Q: The target is a gamma-glutamylcyclotransferase AIG2-like domain-containing protein from Candidatus Pelagibacteraceae: MIKALFVYGSLQPGAENEKYLKHIKGSWKEGYVLGNLVTEGWGSKIGFPVIRLNNKGDQIKGWLLESDELDRNWKMLDEFEGEEYKRSVTDIYLKDGSKQLAYIYELNE

The starting design is a 66-residue minibinder: SDEDAREVQAVLDRAQRPNPSPRTKHEIRYAALKLRNEPRLAPGSPLYRALSRLIAWADRELFGDQ

Predicted structure:
Amino acid sequence: MIKALFVYGSLQPGAENEKYLKHIKGSWKEGYVLGNLVTEGWGSKIGFPVIRLNNKGDQIKGWLLESDELDRNWKMLDEFEGEEYKRSVTDIYLKDGSKQLAYIYELNE
Amino acid sequence: SDEDAREVQAVLDRAQRPNPSPRTKHEIRYAALKLRNEPRLAPGSPLYRALSRLIAWADRELFGDQ
Repeated sequence: MIKALFVYGSLQPGAENEKYLKHIKGSWKEGYVLGNLVTEGWGSKIGFPVIRLNNKGDQIKGWLLESDELDRNWKMLDEFEGEEYKRSVTDIYLKDGSKQLAYIYELNE
Repeated sequence: SDEDAREVQAVLDRAQRPNPSPRTKHEIRYAALKLRNEPRLAPGSPLYRALSRLIAWADRELFGDQ
């Protein structure tokens, strides 16, 4: 079972919405996903990236949260992200050279 | 500048979407605050006022009337 969430925007540690994850006990690791930033009006200039997953895309840096508590938080997180984003599974590449499957919210096309 | 105008319009367009998610409301609020803080944007200008109204709207949506 996948018990990991990768965040690359406002939910990251130190970002504006980190409070939505602060109550979840778990471990945090830096890493990246492969994809492309989507410039839907405030992408790179405002600092809230929207990603489209792409195995041949750029390395998009972010944070991996591993937690047994995610199961009871998916409903809240899905409601927070809304219908503009979908929860998908992808490989996360970690600093030690390993990779791990995790959930991510990507643009819902 | 044209780039600044595009950024402001994008924030305004997002606020007009039906039923924006909490993520979208937070993004609108942050974006509007960041754009309003630009040094070249005069306080009291039409754009400054539009961004201020948008921040007030987002505050009501996220935190309720206070």

What is the site like?

A: Mostly loops. The target offers hydrophobic and aromatic side chains, including Leu11, Tyr20, Trp42, Ile46, Phe48 and Phe80, among charged ones such as Glu16, Lys45, Glu81 and Glu84. All structures and outcomes here are predictions, so real binding may differ.

Q: The starting design has no reliable docking position. What about changing its glutamate 7 to tyrosine, serine 21 to asparagine and threonine 24 to leucine?

A: Predicted binding is reduced. The mutant cannot be placed reliably either, so contacts offer no explanation.

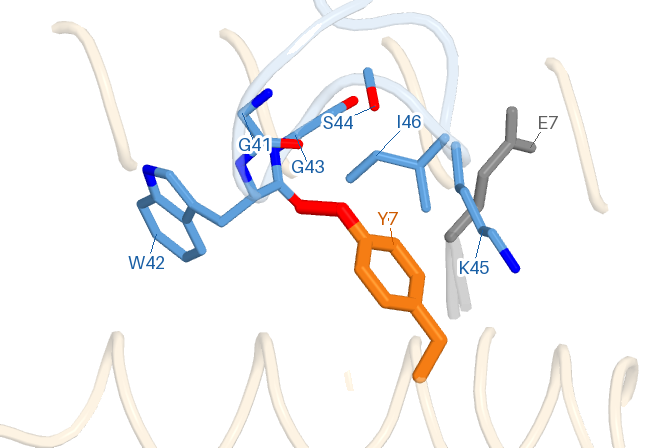
Glutamate 7 to tyrosine, overlaid in the mutant's pose, with the old side chain gray, the new orange and target residues Gly41 to Ile46 blue. Dashes in these pictures mark polar contacts in a single prediction; the text goes by what most predictions agree on, which may be fewer bonds.

Q: And glutamate 3 to alanine with isoleucine 28 to valine, from the same start?

A: Predicted binding is essentially unchanged. Neither new residue touches the target consistently, and the start remains the working design.

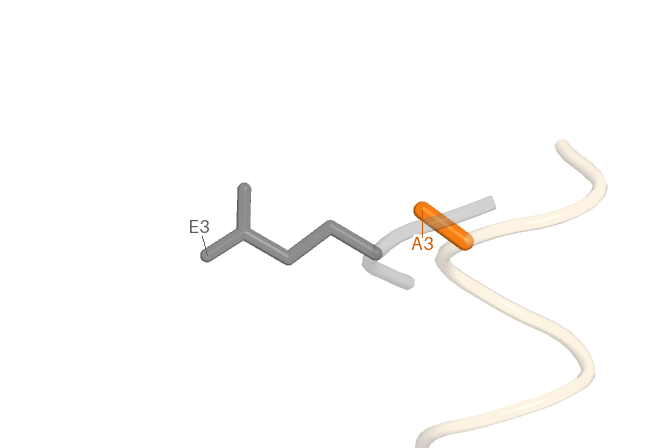
Glutamate 3 to alanine, overlaid in the mutant's pose, with no target residue nearby.

Q: What about tyrosine 30 to glutamate, in helix 2?

A: This mutant is expected to be a much stronger binder and becomes the working design. It now has a defined position, with Glu30 against target Glu16. Like charges usually repel, so that contact does not explain the gain.

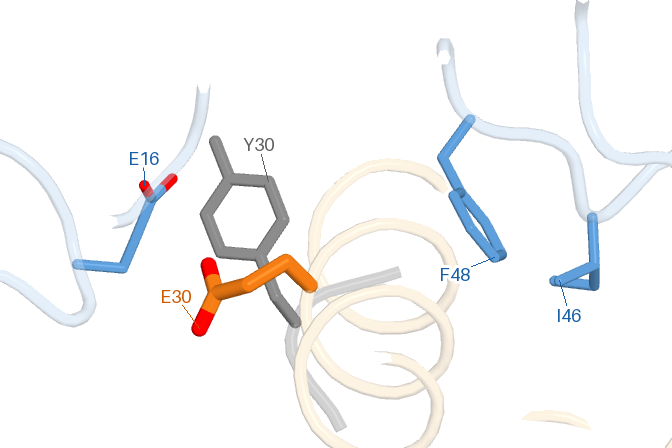
Tyrosine 30 to glutamate, beside target Glu16, Ile46 and Phe48.

Q: Serine 1 to aspartate, histidine 26 to phenylalanine and arginine 49 to lysine?

A: Only His26 engages the target, hydrogen bonding to Asn17 and Tyr20 and touching Phe80. Predicted binding is greatly reduced. Phe26 cannot form those bonds and lies against target Ser10 and Glu16, while the whole binder shifts. No single mutation can be blamed.

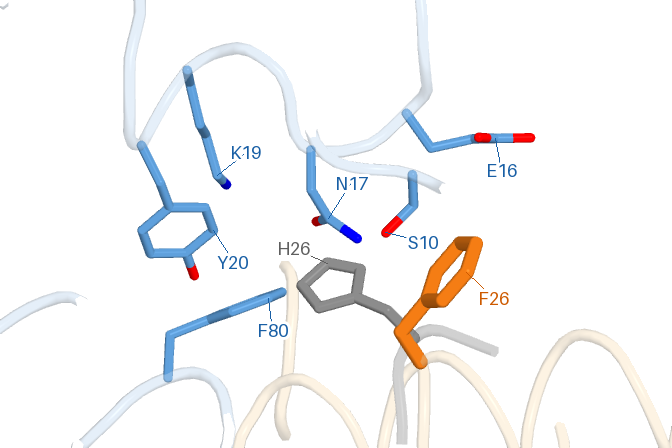
Histidine 26 to phenylalanine, with target Ser10, Glu16, Asn17 and Tyr20.

Q: Suppose serine 1 to aspartate and histidine 26 to phenylalanine come with alanine 50 to valine?

A: Ala50, in helix 3, has no regular target partner. Again, a much weaker binder is expected. The binder shifts, and its Arg14 loses a hydrogen bond to target Gly41. The shared mutations are the likely cause, but these mutants cannot separate them.

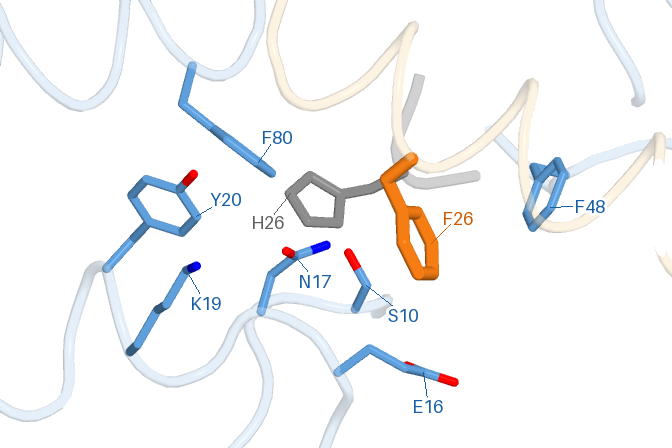
Histidine 26 to phenylalanine, with target Ser10, Glu16, Phe48 and Phe80.

Q: What does leucine 51 to methionine do?

A: Leu51, in helix 3, only grazes target Ile46. Predicted binding is sharply reduced, and docking becomes uncertain. Branched leucine may support the binder's own helix packing better than flexible methionine.

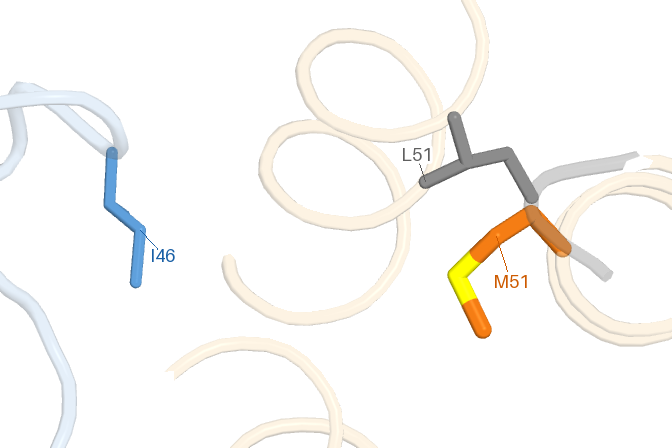
Leucine 51 to methionine, near target Ile46.

Q: Alanine 15 to methionine, proline 20 to valine and arginine 23 to tyrosine?

A: Ala15 brushes target Trp42, and Pro20 rests on it. Arg23 forms a salt bridge with target Glu81 and hydrogen bonds to target Tyr8. The mutant is expected to be a far weaker binder, with no dependable placement. Losing arginine's charge or proline's rigidity could contribute.

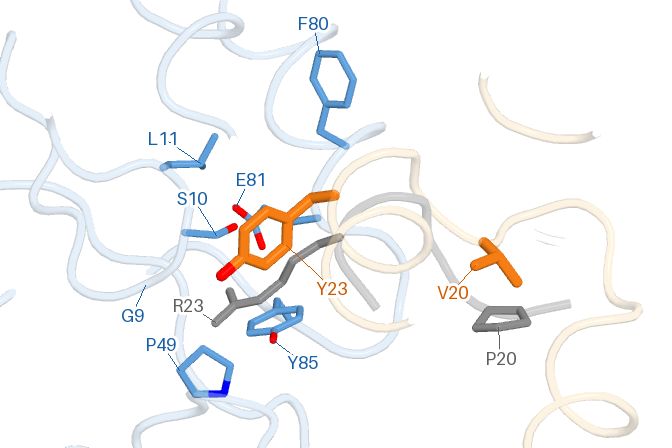
Arginine 23 to tyrosine and proline 20 to valine, with target Phe80, Glu81 and Tyr85.

Q: How about proline 22 to isoleucine, threonine 24 to arginine and serine 52 to aspartate?

A: Pro22 meets target Phe80, Thr24 hydrogen bonds to target Glu84 and Tyr85, and Ser52 has no lasting contact. Predicted binding is greatly reduced, leaving no clear docking. Arginine may be too long for threonine's niche, and proline may suit the start of helix 2.

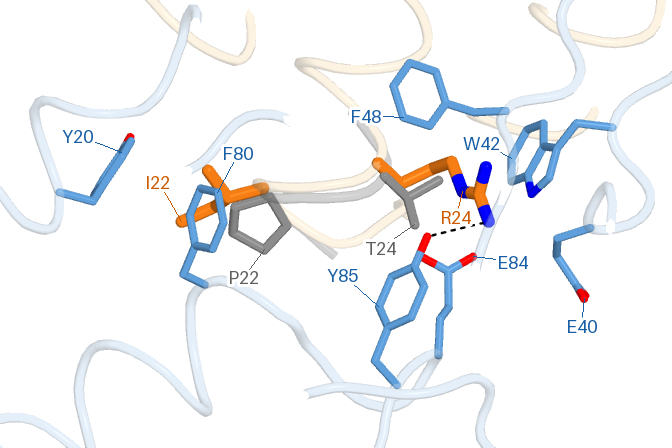
Threonine 24 to arginine and proline 22 to isoleucine, with target Trp42, Phe80, Glu84 and Tyr85.

Q: Glutamate 7 to alanine, serine 21 to aspartate and glutamate 27 to asparagine?

A: Glu7 hydrogen bonds to target Ser44, and Ser21 to target Glu84 and the Glu81 backbone. Glu27 leans on target Phe48. A much weaker binder is expected, its position unresolved. Aspartate beside two target glutamates is plausibly repelled, though its effect is not isolated.

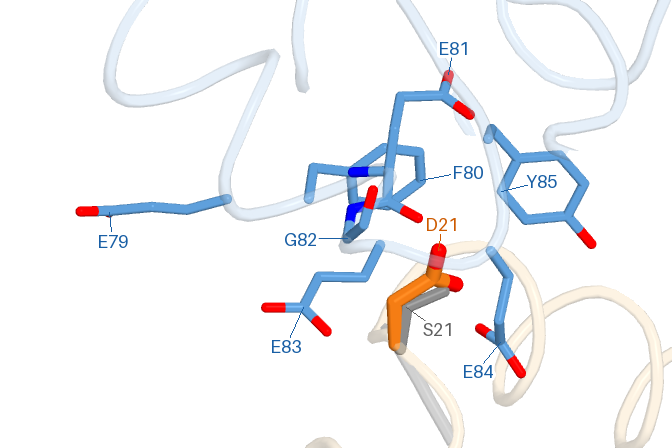
Serine 21 to aspartate, overlaid in the earlier pose, with target Glu79 to Tyr85.

Q: And alanine 58 to leucine alone?

A: Ala58, in helix 3, makes no consistent target contact. Predicted binding is nevertheless greatly reduced, and reliable docking is lost. The interface gives no explanation; perhaps the extra bulk disturbs the binder's fold.

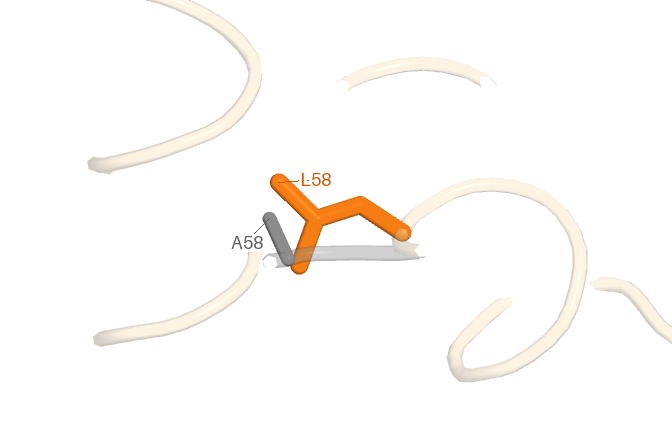
Alanine 58 to leucine, with no target residue nearby.

Q: Valine 11 to isoleucine with leucine 51 to lysine?

A: Val11 sits against target Trp42 and Ile46, and Leu51 skims the latter. This is expected to be a far weaker binder, with no settled position. Both replacements of Leu51 accompany large losses, suggesting that leucine matters, although Ile11 may contribute.

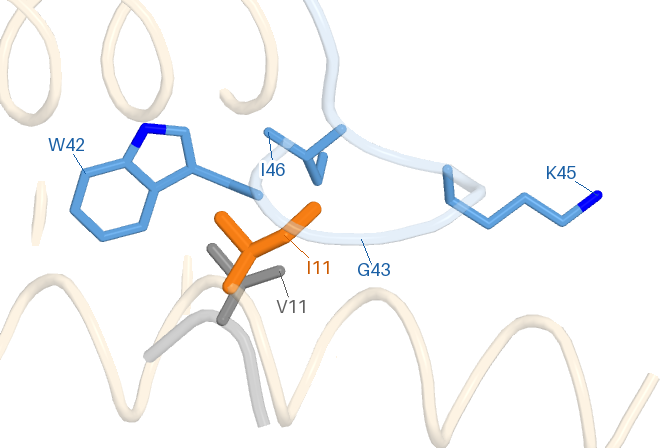
Valine 11 to isoleucine, overlaid in the earlier pose, with target Trp42 and Ile46.

Q: What about arginine 14 to glutamine, glutamate 27 to arginine and leucine 35 to phenylalanine?

A: Arg14 bonds to the target's Gly41 backbone and touches its Trp42. Glu27 meets target Phe48, and Leu35 target Lys45. Predicted binding is sharply reduced. Placement is too uncertain to tell whether the altered charges or the added ring are responsible.

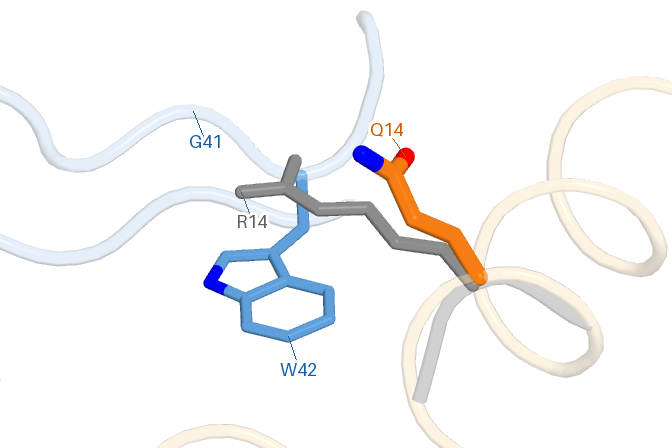
Arginine 14 to glutamine, overlaid in the earlier pose, with target Gly41 and Trp42.

Q: Aspartate 13 to glutamate, proline 18 to glutamate and histidine 26 to phenylalanine?

A: Asp13 and Pro18 lack stable contacts, while His26 bonds to target Asn17 and Tyr20. Predicted binding is greatly improved, making this the working design. Phe26 contacts target Ser10, Leu11 and Glu16, and Glu18 brushes target Trp42. Elsewhere, Glu27 gains a hydrogen bond to target Ser10, and Phe63 reaches target Lys19.

Phe26 also appears in two much poorer mutants, so its companions seem to matter. Removing proline may let the end of helix 1 settle, but the credit cannot be divided.

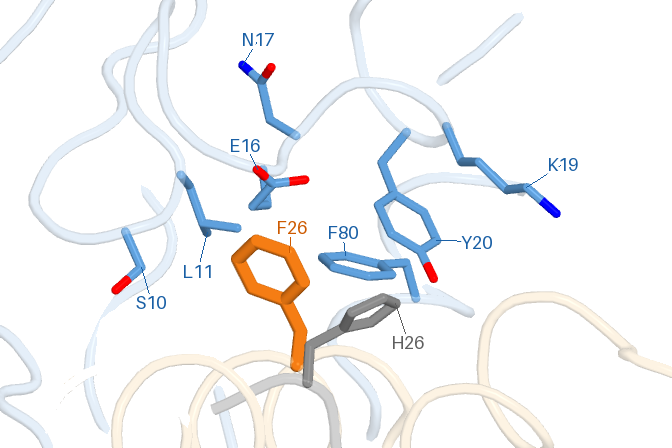
Histidine 26 to phenylalanine, with target Ser10, Leu11 and Glu16.

Q: How does arginine 14 to asparagine with arginine 29 to leucine fare?

A: Arg14 still engages target Gly41 and Trp42, and Arg29 just reaches target Glu16. The mutant is expected to be a weaker binder. Asn14 keeps the tryptophan contact but loses the backbone bond, and Leu29 has no steady partner. Shorter reach, or less positive charge near an acidic site, may be the cost.

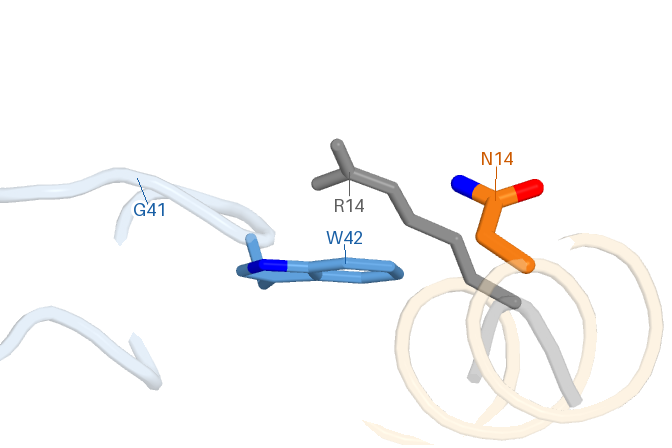
Arginine 14 to asparagine, beside target Gly41 and Trp42.

Q: Phenylalanine 26 to methionine with isoleucine 28 to leucine?

A: Phe26 lies against target Ser10, Leu11 and Glu16, and Ile28 against target Trp42 and Ile46. Predicted binding is improved, and both mutations join the working design. Met26 fits against target Leu11, Asn17 and Tyr20, while Leu28 spans target Trp42 and Phe48. Both positions stay hydrophobic, so better shape matching is the likely reason.

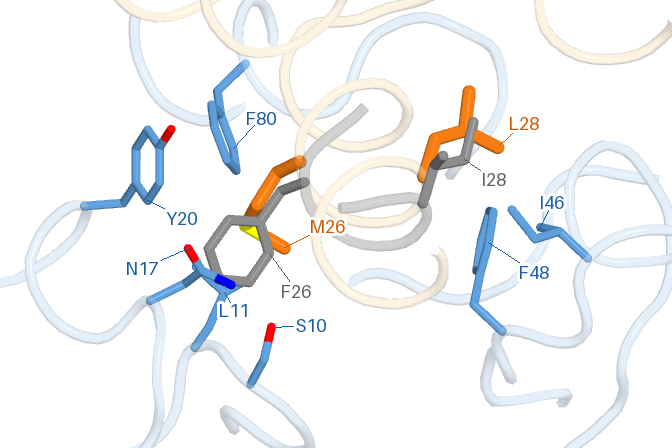
Phenylalanine 26 to methionine and isoleucine 28 to leucine, with target Leu11, Asn17, Tyr20 and Phe48.

Q: Leucine 54 to glutamate with phenylalanine 63 to histidine?

A: In helix 3, Leu54 lightly touches target Ile46, and Phe63 rests on target Lys19. Predicted binding is greatly reduced. His63 hydrogen bonds to target Tyr20 instead, Glu54 makes no stable contact, and Glu30 loses a bond to target Asn17. Making two hydrophobic positions polar may cost more packing than the new bond repays.

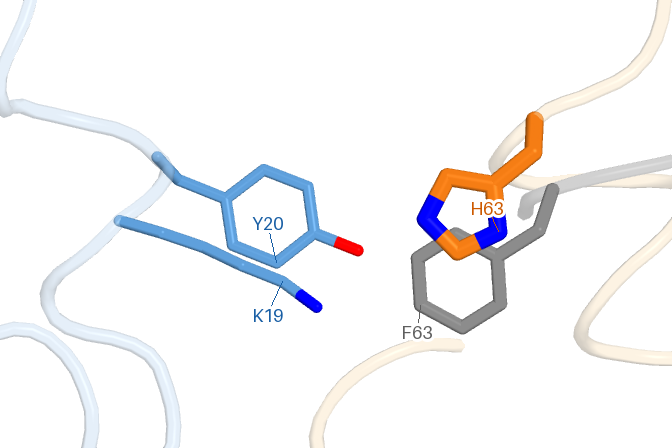
Phenylalanine 63 to histidine, beside target Lys19 and Tyr20.

Q: And arginine 14 to methionine with arginine 23 to alanine?

A: Arg14 touches target Trp42, while Arg23 engages target Tyr8, Phe80, Glu81 and Tyr85. A much weaker binder is expected. Met14 retains the tryptophan contact and adds target Lys45. Ala23 keeps a backbone bond to target Phe80 but loses the salt bridge and the bond to Tyr8, making it the likelier cause.

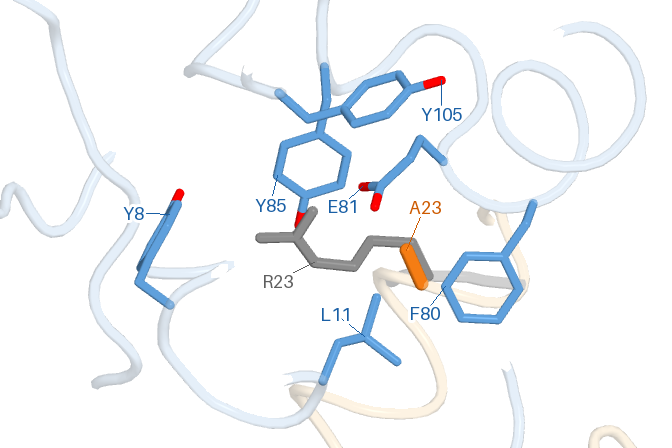
Arginine 23 to alanine, with target Tyr8, Phe80, Glu81 and Tyr85.

Q: Which design is best overall?

A: The one combining aspartate 13 to glutamate, proline 18 to glutamate, histidine 26 to methionine, isoleucine 28 to leucine and tyrosine 30 to glutamate. Its interface is confidently modelled, and it is expected to be a much stronger binder than the start: SDEDAREVQAVLERAQRENPSPRTKMELREAALKLRNEPRLAPGSPLYRALSRLIAWADRELFGDQ

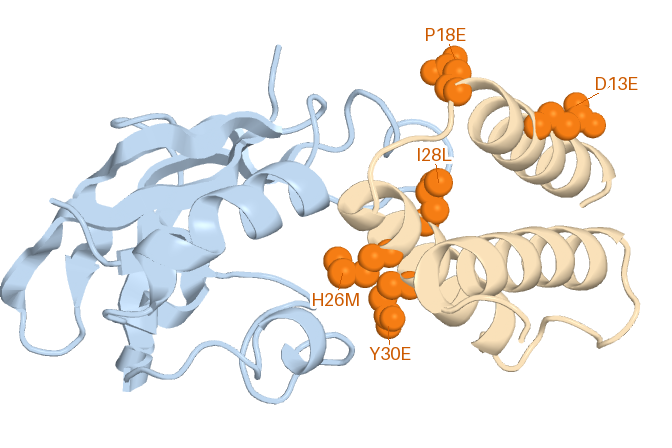
The final complex, with the target pale blue, the binder pale orange and the changed side chains as orange spheres.

Q: What does this target want from a binder?

A: The predictions favor an interface built on helix 2 and the preceding loop. Small hydroxyl-bearing Ser21 and Thr24 bond to target Glu84, and long, positive Arg23 pairs with target Glu81. Hydrophobic Met26 meets target Leu11 and Tyr20, while Leu28 covers target Phe48 and joins helix 1 and Pro20 around target Trp42. These preferences come from combined mutations; only glutamate over tyrosine at binder position 30 is an isolated gain.

The predictions also favor keeping Leu51 and small Ala58, and probably hydrophobic Leu54 and Phe63. They argue against removing Arg23, putting negative charge at position 21 or bulk at 24, and assuming that a residue with little target contact is free to change.